# Designing a small binder against an MmcQ/YjbR family protein

A histidine stands out at this site, on a loop just past a strand, where its ring offers both a packing surface and hydrogen bonding. It belongs to the target, an MmcQ/YjbR family DNA-binding protein from Actinomycetes. The binder is a helical miniprotein of 66 residues.

Target sequence: MTSSIDQVTTTTTTQLRELIARGFQFLHPRDARGELAAVVGVRAHDAVIDVVRLHTPDDALAMRMPADEVNVLAPSRFSWRRHGPATSVLEELLDLPDDRIA

Starting binder: QRRKSFLEELAEFLGEDEEVDEEELERSSEEEAREAFRSLLRAGRKNSPEFRHALKLYTYLYFRSQ

Modelled complex:
Amino acid sequence: MTSSIDQVTTTTTTQLRELIARGFQFLHPRDARGELAAVVGVRAHDAVIDVVRLHTPDDALAMRMPADEVNVLAPSRFSWRRHGPATSVLEELLDLPDDRIA
Amino acid sequence: QRRKSFLEELAEFLGEDEEVDEEELERSSEEEAREAFRSLLRAGRKNSPEFRHALKLYTYLYFRSQ
């Protein structure tokens, strides 16, 4: 019944639920061809903004940036960044301290 | 038919984004949407419907241009 991809999707969904509970807002934009481009999550804290982009089970990117960053989807500055498999990136994102400078 | 992709499964879990008005997307600029998003963020309005709308518009325009 369950394949490796199904298990990755199930784990990812559980992680998304936890991120939503922490205040992430999620969107699933489409590209110019009308195909789903990504699942994008954003959470603005007082001092930082967290952004995550999910493209495939093996291609996700998450970043923590200063709250004054101008281009949050293509930032020029960040204090933390991870690129890799979706479940690994989301696990690390969930482990980041809230609103903490250190 | 075809199995749902990773993104399709996640989108189904998340549910539909708020209605996306194609006419609004066509008449809007990414720069204007980004500035609206930024202005609301600086004002501390991050929990407002206006903030979510600006974030959606900025995000959708960004990915359509990629």

All structures and binding changes here are a computer model's predictions, with nothing measured. Each variant makes substitutions in the binder and is compared with the running best, initially the starting design.

## Variant 1

Problem: What happens on changing arginine 3 to aspartate and glutamate 8 to glutamine?

Solution: The variant scores level with the running best and is not kept. Binder Arg3 only grazes target Ser3 and Asp6, and aspartate makes no lasting contact. Gln8, in the binder's first helix, rests on target Leu36 as glutamate does, suggesting that this contact needs no charge.

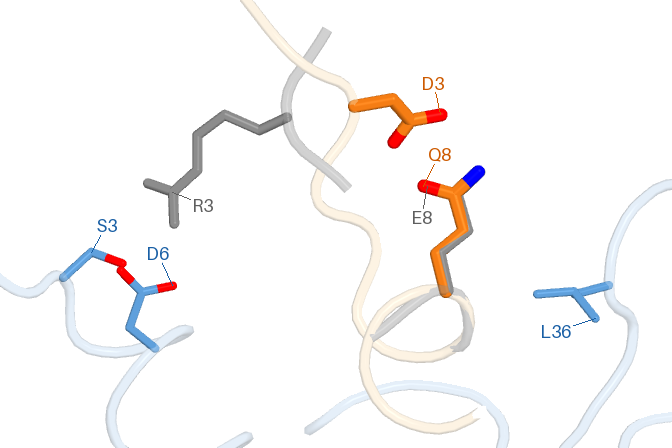
Arginine 3 to aspartate and glutamate 8 to glutamine near target Ser3, Asp6 and Leu36, with old side chains gray, new ones orange and target residues blue. The close-ups each come from a single predicted structure, whose polar contacts are dashed; only those that persist from model to model count as bonds in the text.

## Variant 2

Problem: How does the binder fare with glutamate 8 to isoleucine and tyrosine 58 to arginine?

Solution: It scores below the running best. Binder Ile8 hardly reaches target Leu36. In the fourth helix, Arg58 gives up tyrosine's packing on target Val72 and Leu73 for hydrogen bonds to Asn71 and the Val70 backbone. A charge may suit this greasy loop poorly, though either substitution could be responsible.

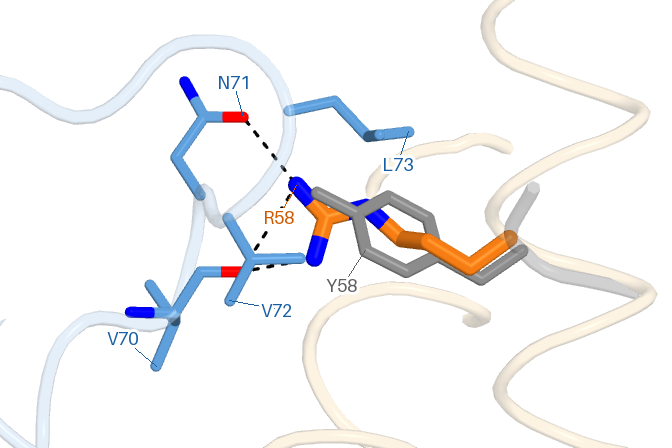
Tyrosine 58 to arginine beside target Val70, Asn71, Val72 and Leu73.

## Variant 3

Problem: What follows from leucine 10 to valine, leucine 55 to isoleucine, tyrosine 58 to tryptophan and phenylalanine 63 to valine?

Solution: Together they are expected to hurt. Binder Ile55 and Trp58 keep their predecessors' partners, but both valines reach less far. Val10 loses target Thr12 and Leu16, while Val63 loses target Ala38, Val40 and Arg53. Thinner hydrophobic packing is a plausible cause, although no substitution is isolated.

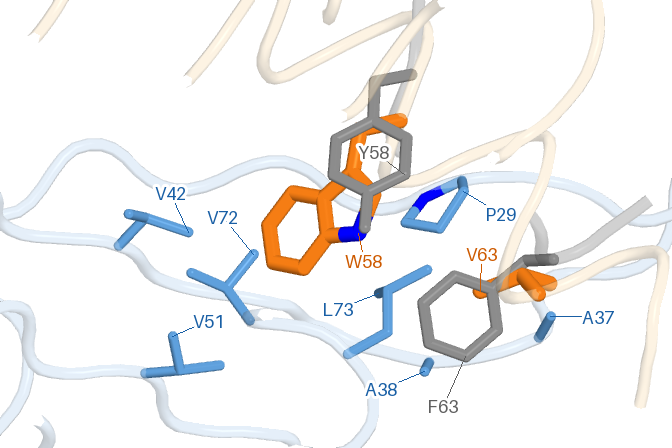
Phenylalanine 63 to valine and tyrosine 58 to tryptophan, with target Pro29, Ala37, Ala38, Val72 and Leu73.

## Variant 4

Problem: What is the effect of glutamate 9 to glutamine, arginine 34 to glutamine, leucine 41 to valine and tyrosine 60 to arginine?

Solution: This variant scores below the running best. Binder Gln9, Val41 and Arg60 still touch target Thr9, Ile49 and Pro29, respectively. Gln34, in the third helix, keeps a hydrogen bond to target Asn71 and adds one to the Val70 backbone. Binder Thr59 slips off target Leu27 and Leu73, but otherwise the contacts explain little.

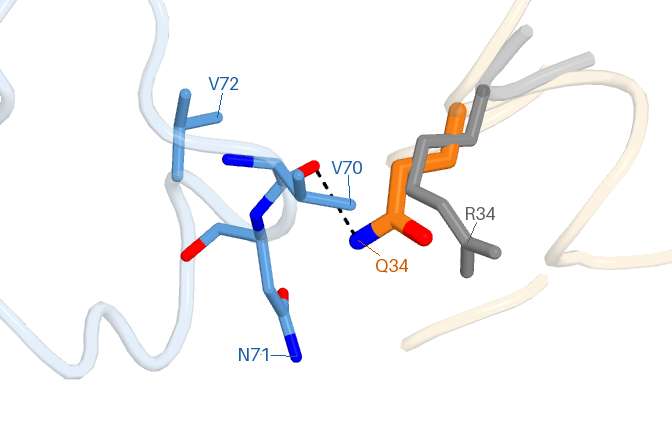
Arginine 34 to glutamine near target Val70, Asn71 and Val72.

## Variant 5

Problem: Do arginine 38 to alanine and threonine 59 to valine make a difference?

Solution: The predicted effect is negligible, and the running best stays. Binder Ala38 loses arginine's hydrogen bonds to the backbone of target Asp68 and Glu69 but still touches Val70. Binder Val59, shaped like threonine without the hydroxyl, meets the same target Leu27, Pro29, Val40 and Leu73. Both changes may be mild, or they may cancel.

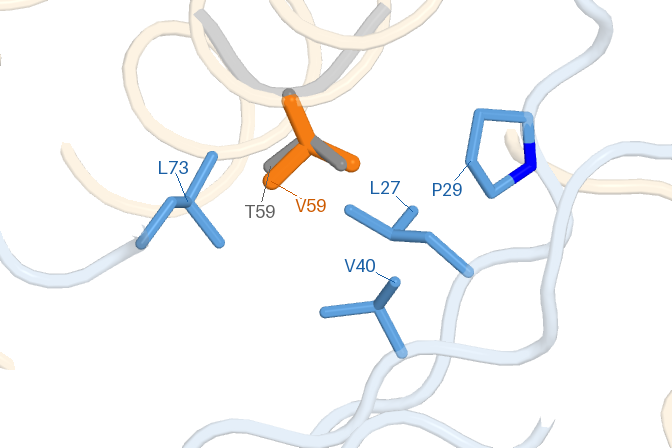
Threonine 59 to valine among target Leu27, Pro29, Val40 and Leu73.

## Variant 6

Problem: What comes of lysine 46 to proline and lysine 56 to glutamine?

Solution: The pair scores above the running best and is carried forward. In a binder loop, Pro46 gives up lysine's packing on target Ala44 and salt bridge with target Asp46, while its backbone hydrogen-bonds to target Gln25. Binder Gln56 stays on target Leu27. Proline may stiffen the loop, or less positive charge may help.

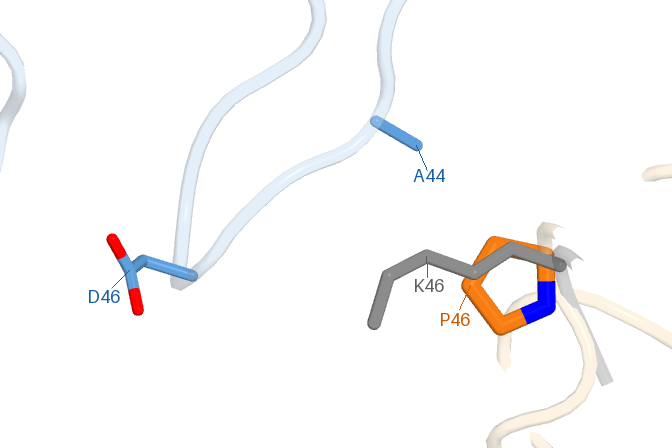
Lysine 46 to proline beside target Ala44 and Asp46.

## Variant 7

Problem: How does the design respond to arginine 3 to proline, aspartate 17 to glutamate, glutamate 35 to arginine and arginine 38 to alanine?

Solution: The set is expected to hurt. Binder Pro3 and Arg35 have no steady partners, and Ala38 again loses the bond to target Asp68. In the loop after the first helix, Glu17 retains aspartate's hydrogen bond to the backbone of target His28 but loses the one to its ring. The longer side chain may fit that geometry less well.

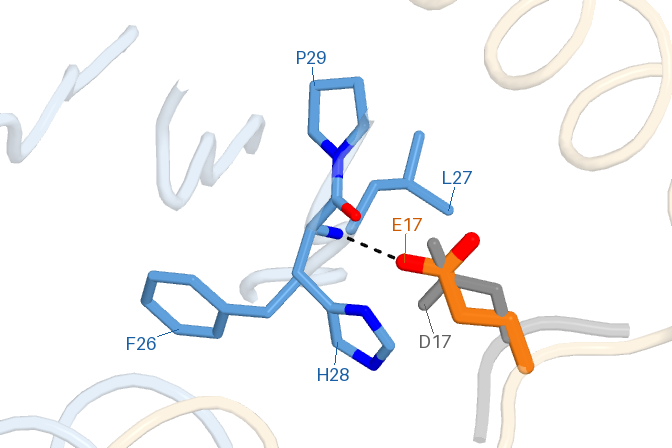
Aspartate 17 to glutamate beside target Leu27 and His28.

## Variant 8

Problem: Where do leucine 7 to phenylalanine and tyrosine 62 to glutamate leave the design?

Solution: It scores far below the running best. Binder Phe7 keeps leucine's contacts with target Leu36, Ala37, Ala38, Val39 and His55, and adds Leu54. Binder Glu62 still meets target Leu73, now placing a charge against a hydrophobic side chain. That mismatch could be costly, as could crowding by Phe7, since neighbouring Glu8 loses target Leu36.

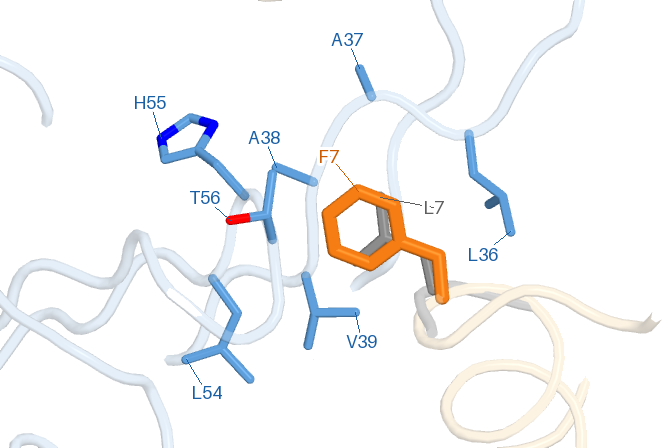
Leucine 7 to phenylalanine among target Leu36, Ala38, Val39, Leu54 and His55.

## Variant 9

Problem: What about phenylalanine 51 to alanine with tyrosine 58 to leucine?

Solution: This variant scores above the running best and replaces it. Binder Ala51 loses phenylalanine's faint contact with target Gln25. Binder Leu58 only brushes target Val72 and Leu73, without tyrosine's hydrogen bond to the Leu73 backbone. Binder Pro46 also loses its bond to target Gln25. With so much lost, the contacts do not explain the gain.

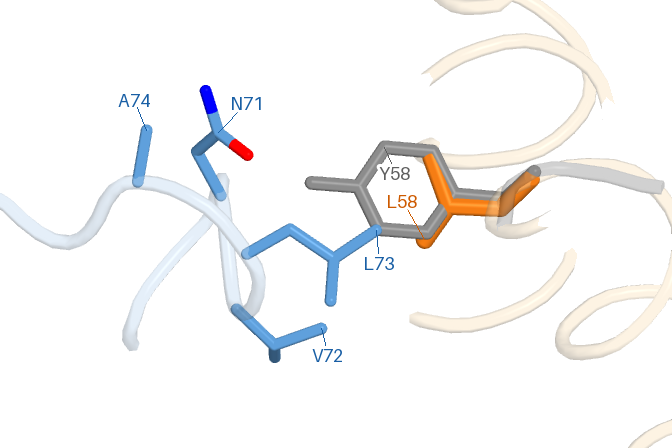
Tyrosine 58 to leucine near target Val72 and Leu73.

## Variant 10

Problem: What do phenylalanine 6 to leucine and leucine 7 to glycine do?

Solution: They are expected to hurt. Binder Leu6 keeps target Thr12 and Pro57, exchanging Thr56 for Val8 and Thr9. Gly7 has no side chain to fill leucine's place, and binder Leu10 and Leu14 both lose target Val39. Glycine also tends to destabilize helices, so the first helix may sit less securely.

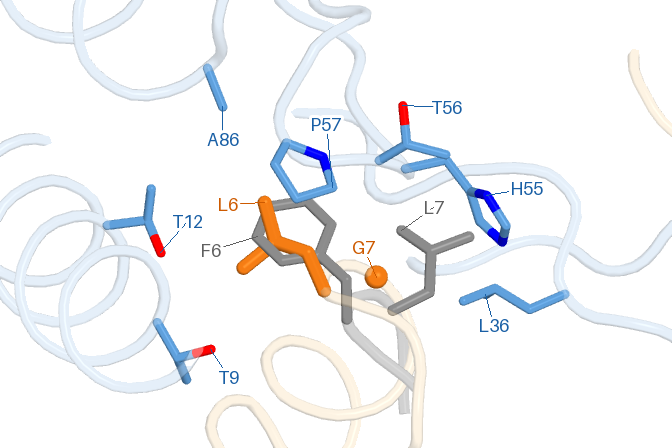
Phenylalanine 6 to leucine and leucine 7 to glycine, with target Thr12, Leu36, His55 and Pro57.

## Variant 11

Problem: What results from glutamate 18 to aspartate, arginine 34 to alanine, leucine 58 to tyrosine and threonine 59 to valine?

Solution: The combination is expected to help and becomes the running best. Binder Asp18 has no stable partner, while Ala34 keeps target Val70 and releases Asn71. The restored Tyr58 lies against target Asn71, Val72 and Leu73, hydrogen-bonding to the backbone of the latter two. Binder Val59 adds target Leu73 to threonine's contacts. Fuller coverage of this loop may contribute, but the credit cannot be divided.

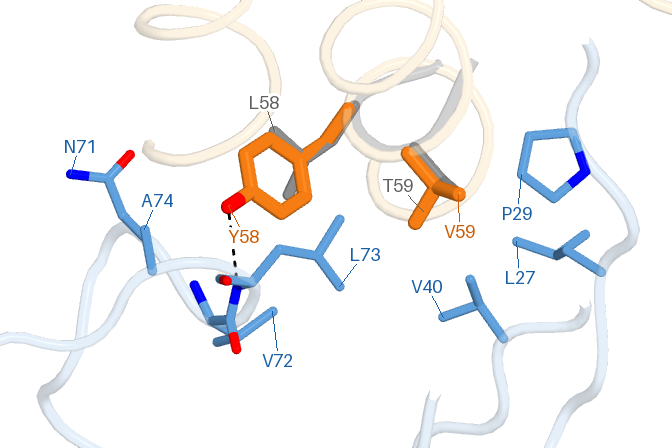
Leucine 58 to tyrosine and threonine 59 to valine, with target Leu27, Val40, Val72 and Leu73.

## Variant 12

Problem: How do glutamate 16 to leucine and tyrosine 62 to phenylalanine compare?

Solution: They score below the running best. Binder Phe62 stays on target Leu73. In the binder's loop, Leu16 settles against target Phe26 and His28, where glutamate merely grazes His28. Meanwhile binder Leu14 loses target His28 and Val39, so the new contacts may come at the first helix's expense.

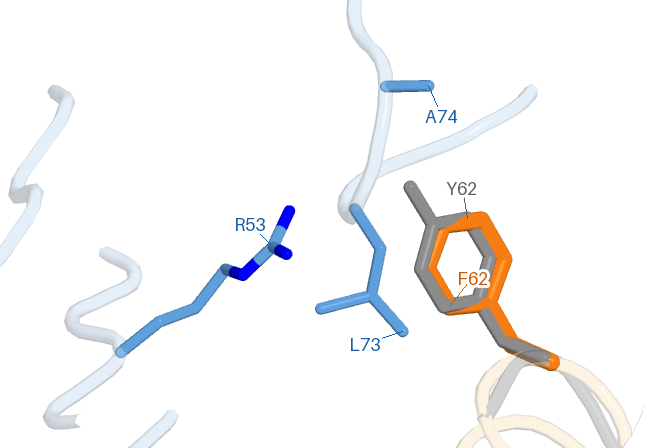
Tyrosine 62 to phenylalanine near target Arg53, Leu73 and Ala74.

## Variant 13

Problem: What happens with glutamate 8 to phenylalanine, arginine 38 to histidine, leucine 55 to tyrosine and arginine 64 to histidine?

Solution: These substitutions are expected to hurt. Binder Phe8 stays on target Leu36, His38 shifts its hydrogen bond from target Asp68 to Glu69, and His64 touches target Ala32. Binder Tyr55 adds hydrogen bonds to the backbone of target Gln25, Val40 and Val42. Its bulk may disturb the helix, since binder Val59 loses target Leu73 and Phe63 loses target Arg53.

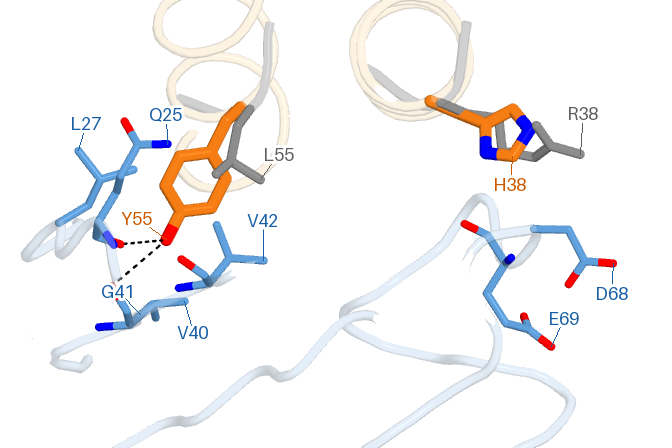
Leucine 55 to tyrosine and arginine 38 to histidine, with target Gln25, Val40, Val42, Asp68 and Glu69.

## Variant 14

Problem: What is the outcome of leucine 7 to isoleucine, leucine 10 to isoleucine, aspartate 17 to asparagine and phenylalanine 37 to lysine?

Solution: The variant scores far below the running best. Both isoleucines keep the leucines' partners, and binder Lys37 brings a charge against target Val70. Binder Asn17 loses aspartate's hydrogen bonds to target His28 and scarcely touches Phe26. Binder Leu14 leaves that histidine too. Releasing it is a likely contributor, though unproven.

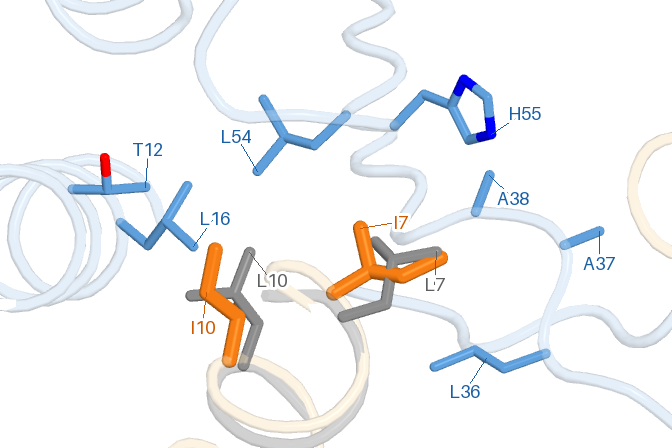
Leucine 7 to isoleucine and leucine 10 to isoleucine, with target Thr12, Leu16, Leu36 and His55.

## Variant 15

Problem: Do leucine 10 to valine and glutamate 35 to arginine matter?

Solution: The variant scores about even with the running best and is set aside. Binder Val10 keeps target Val39 but loses Thr12 and Leu16, and Arg35 loosens glutamate's contact with target Val70. This apparent tolerance hints that the other substitutions account for variant 3's decline.

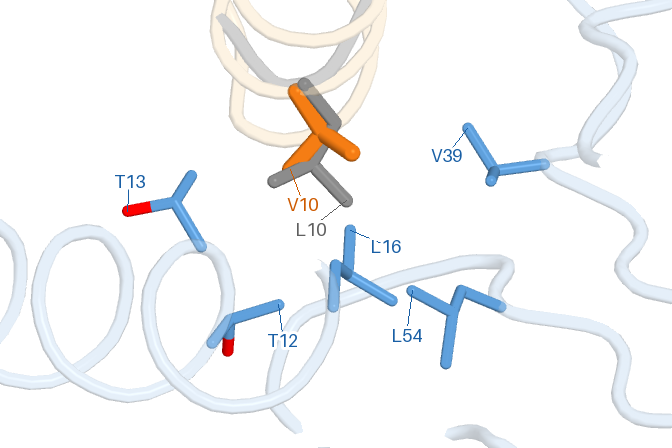
Leucine 10 to valine near target Thr12, Leu16 and Val39.

## Variant 16

Problem: What changes with glutamate 9 to glutamine and tyrosine 62 to phenylalanine?

Solution: They are expected neither to help nor to hurt, so the running best stands. Binder Gln9 stays on target Thr9, and Phe62 on target Leu73. The tyrosine hydroxyl seems dispensable, which points toward binder Leu16 as the trouble in variant 12.

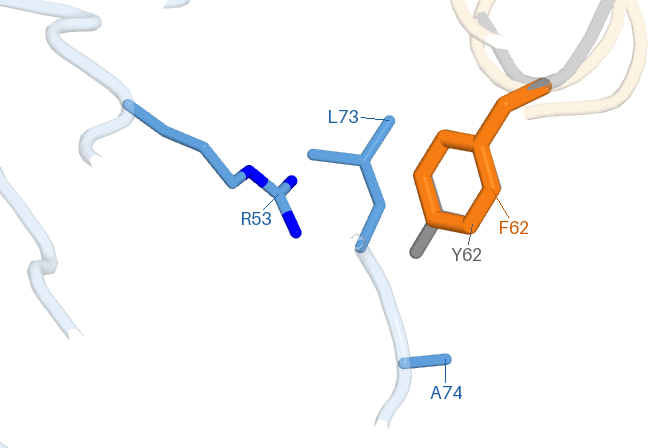
Tyrosine 62 to phenylalanine beside target Leu73 and Ala74.

## The final design

Variant 11 is the overall best, scoring far above the start with a confidently predicted interface. It carries Asp18, Ala34, Pro46, Ala51, Gln56 and Val59, with Tyr58 back in place.

Final binder: QRRKSFLEELAEFLGEDDEVDEEELERSSEEEAAEAFRSLLRAGRPNSPEARHALQLYVYLYFRSQ

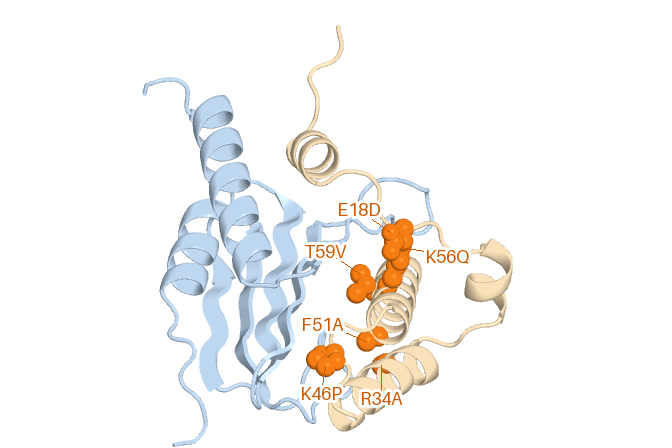
The final complex, with the target pale blue, the binder pale orange and side chains that differ from the start as orange spheres.

## What this target wants

The predictions favor two hydrophobic faces and a polar anchor. In the binder's first helix, Phe6, Leu7, Leu10, Phe13 and Leu14 cover the target around Thr12, Leu16 and Val39. Position 10 tolerates valine, but every variant replacing Leu7 scores lower. Binder Asp17 hydrogen-bonds to target His28, and both variants replacing it also fall behind.

In the fourth helix, the predictions favor Leu55 against target Val42, a compact valine or threonine at 59, and Phe63 across target Pro29, Ala38 and Val40. Near target Val72 and Leu73, they favor tyrosine or leucine at binder position 58 and an aromatic ring at 62.

As the substitutions come in groups, the cautions are inferences: avoid charges at binder positions 58 and 62, glycine at 7, leucine at 16 and a small side chain at 63. Extra contacts alone do not ensure better predicted binding.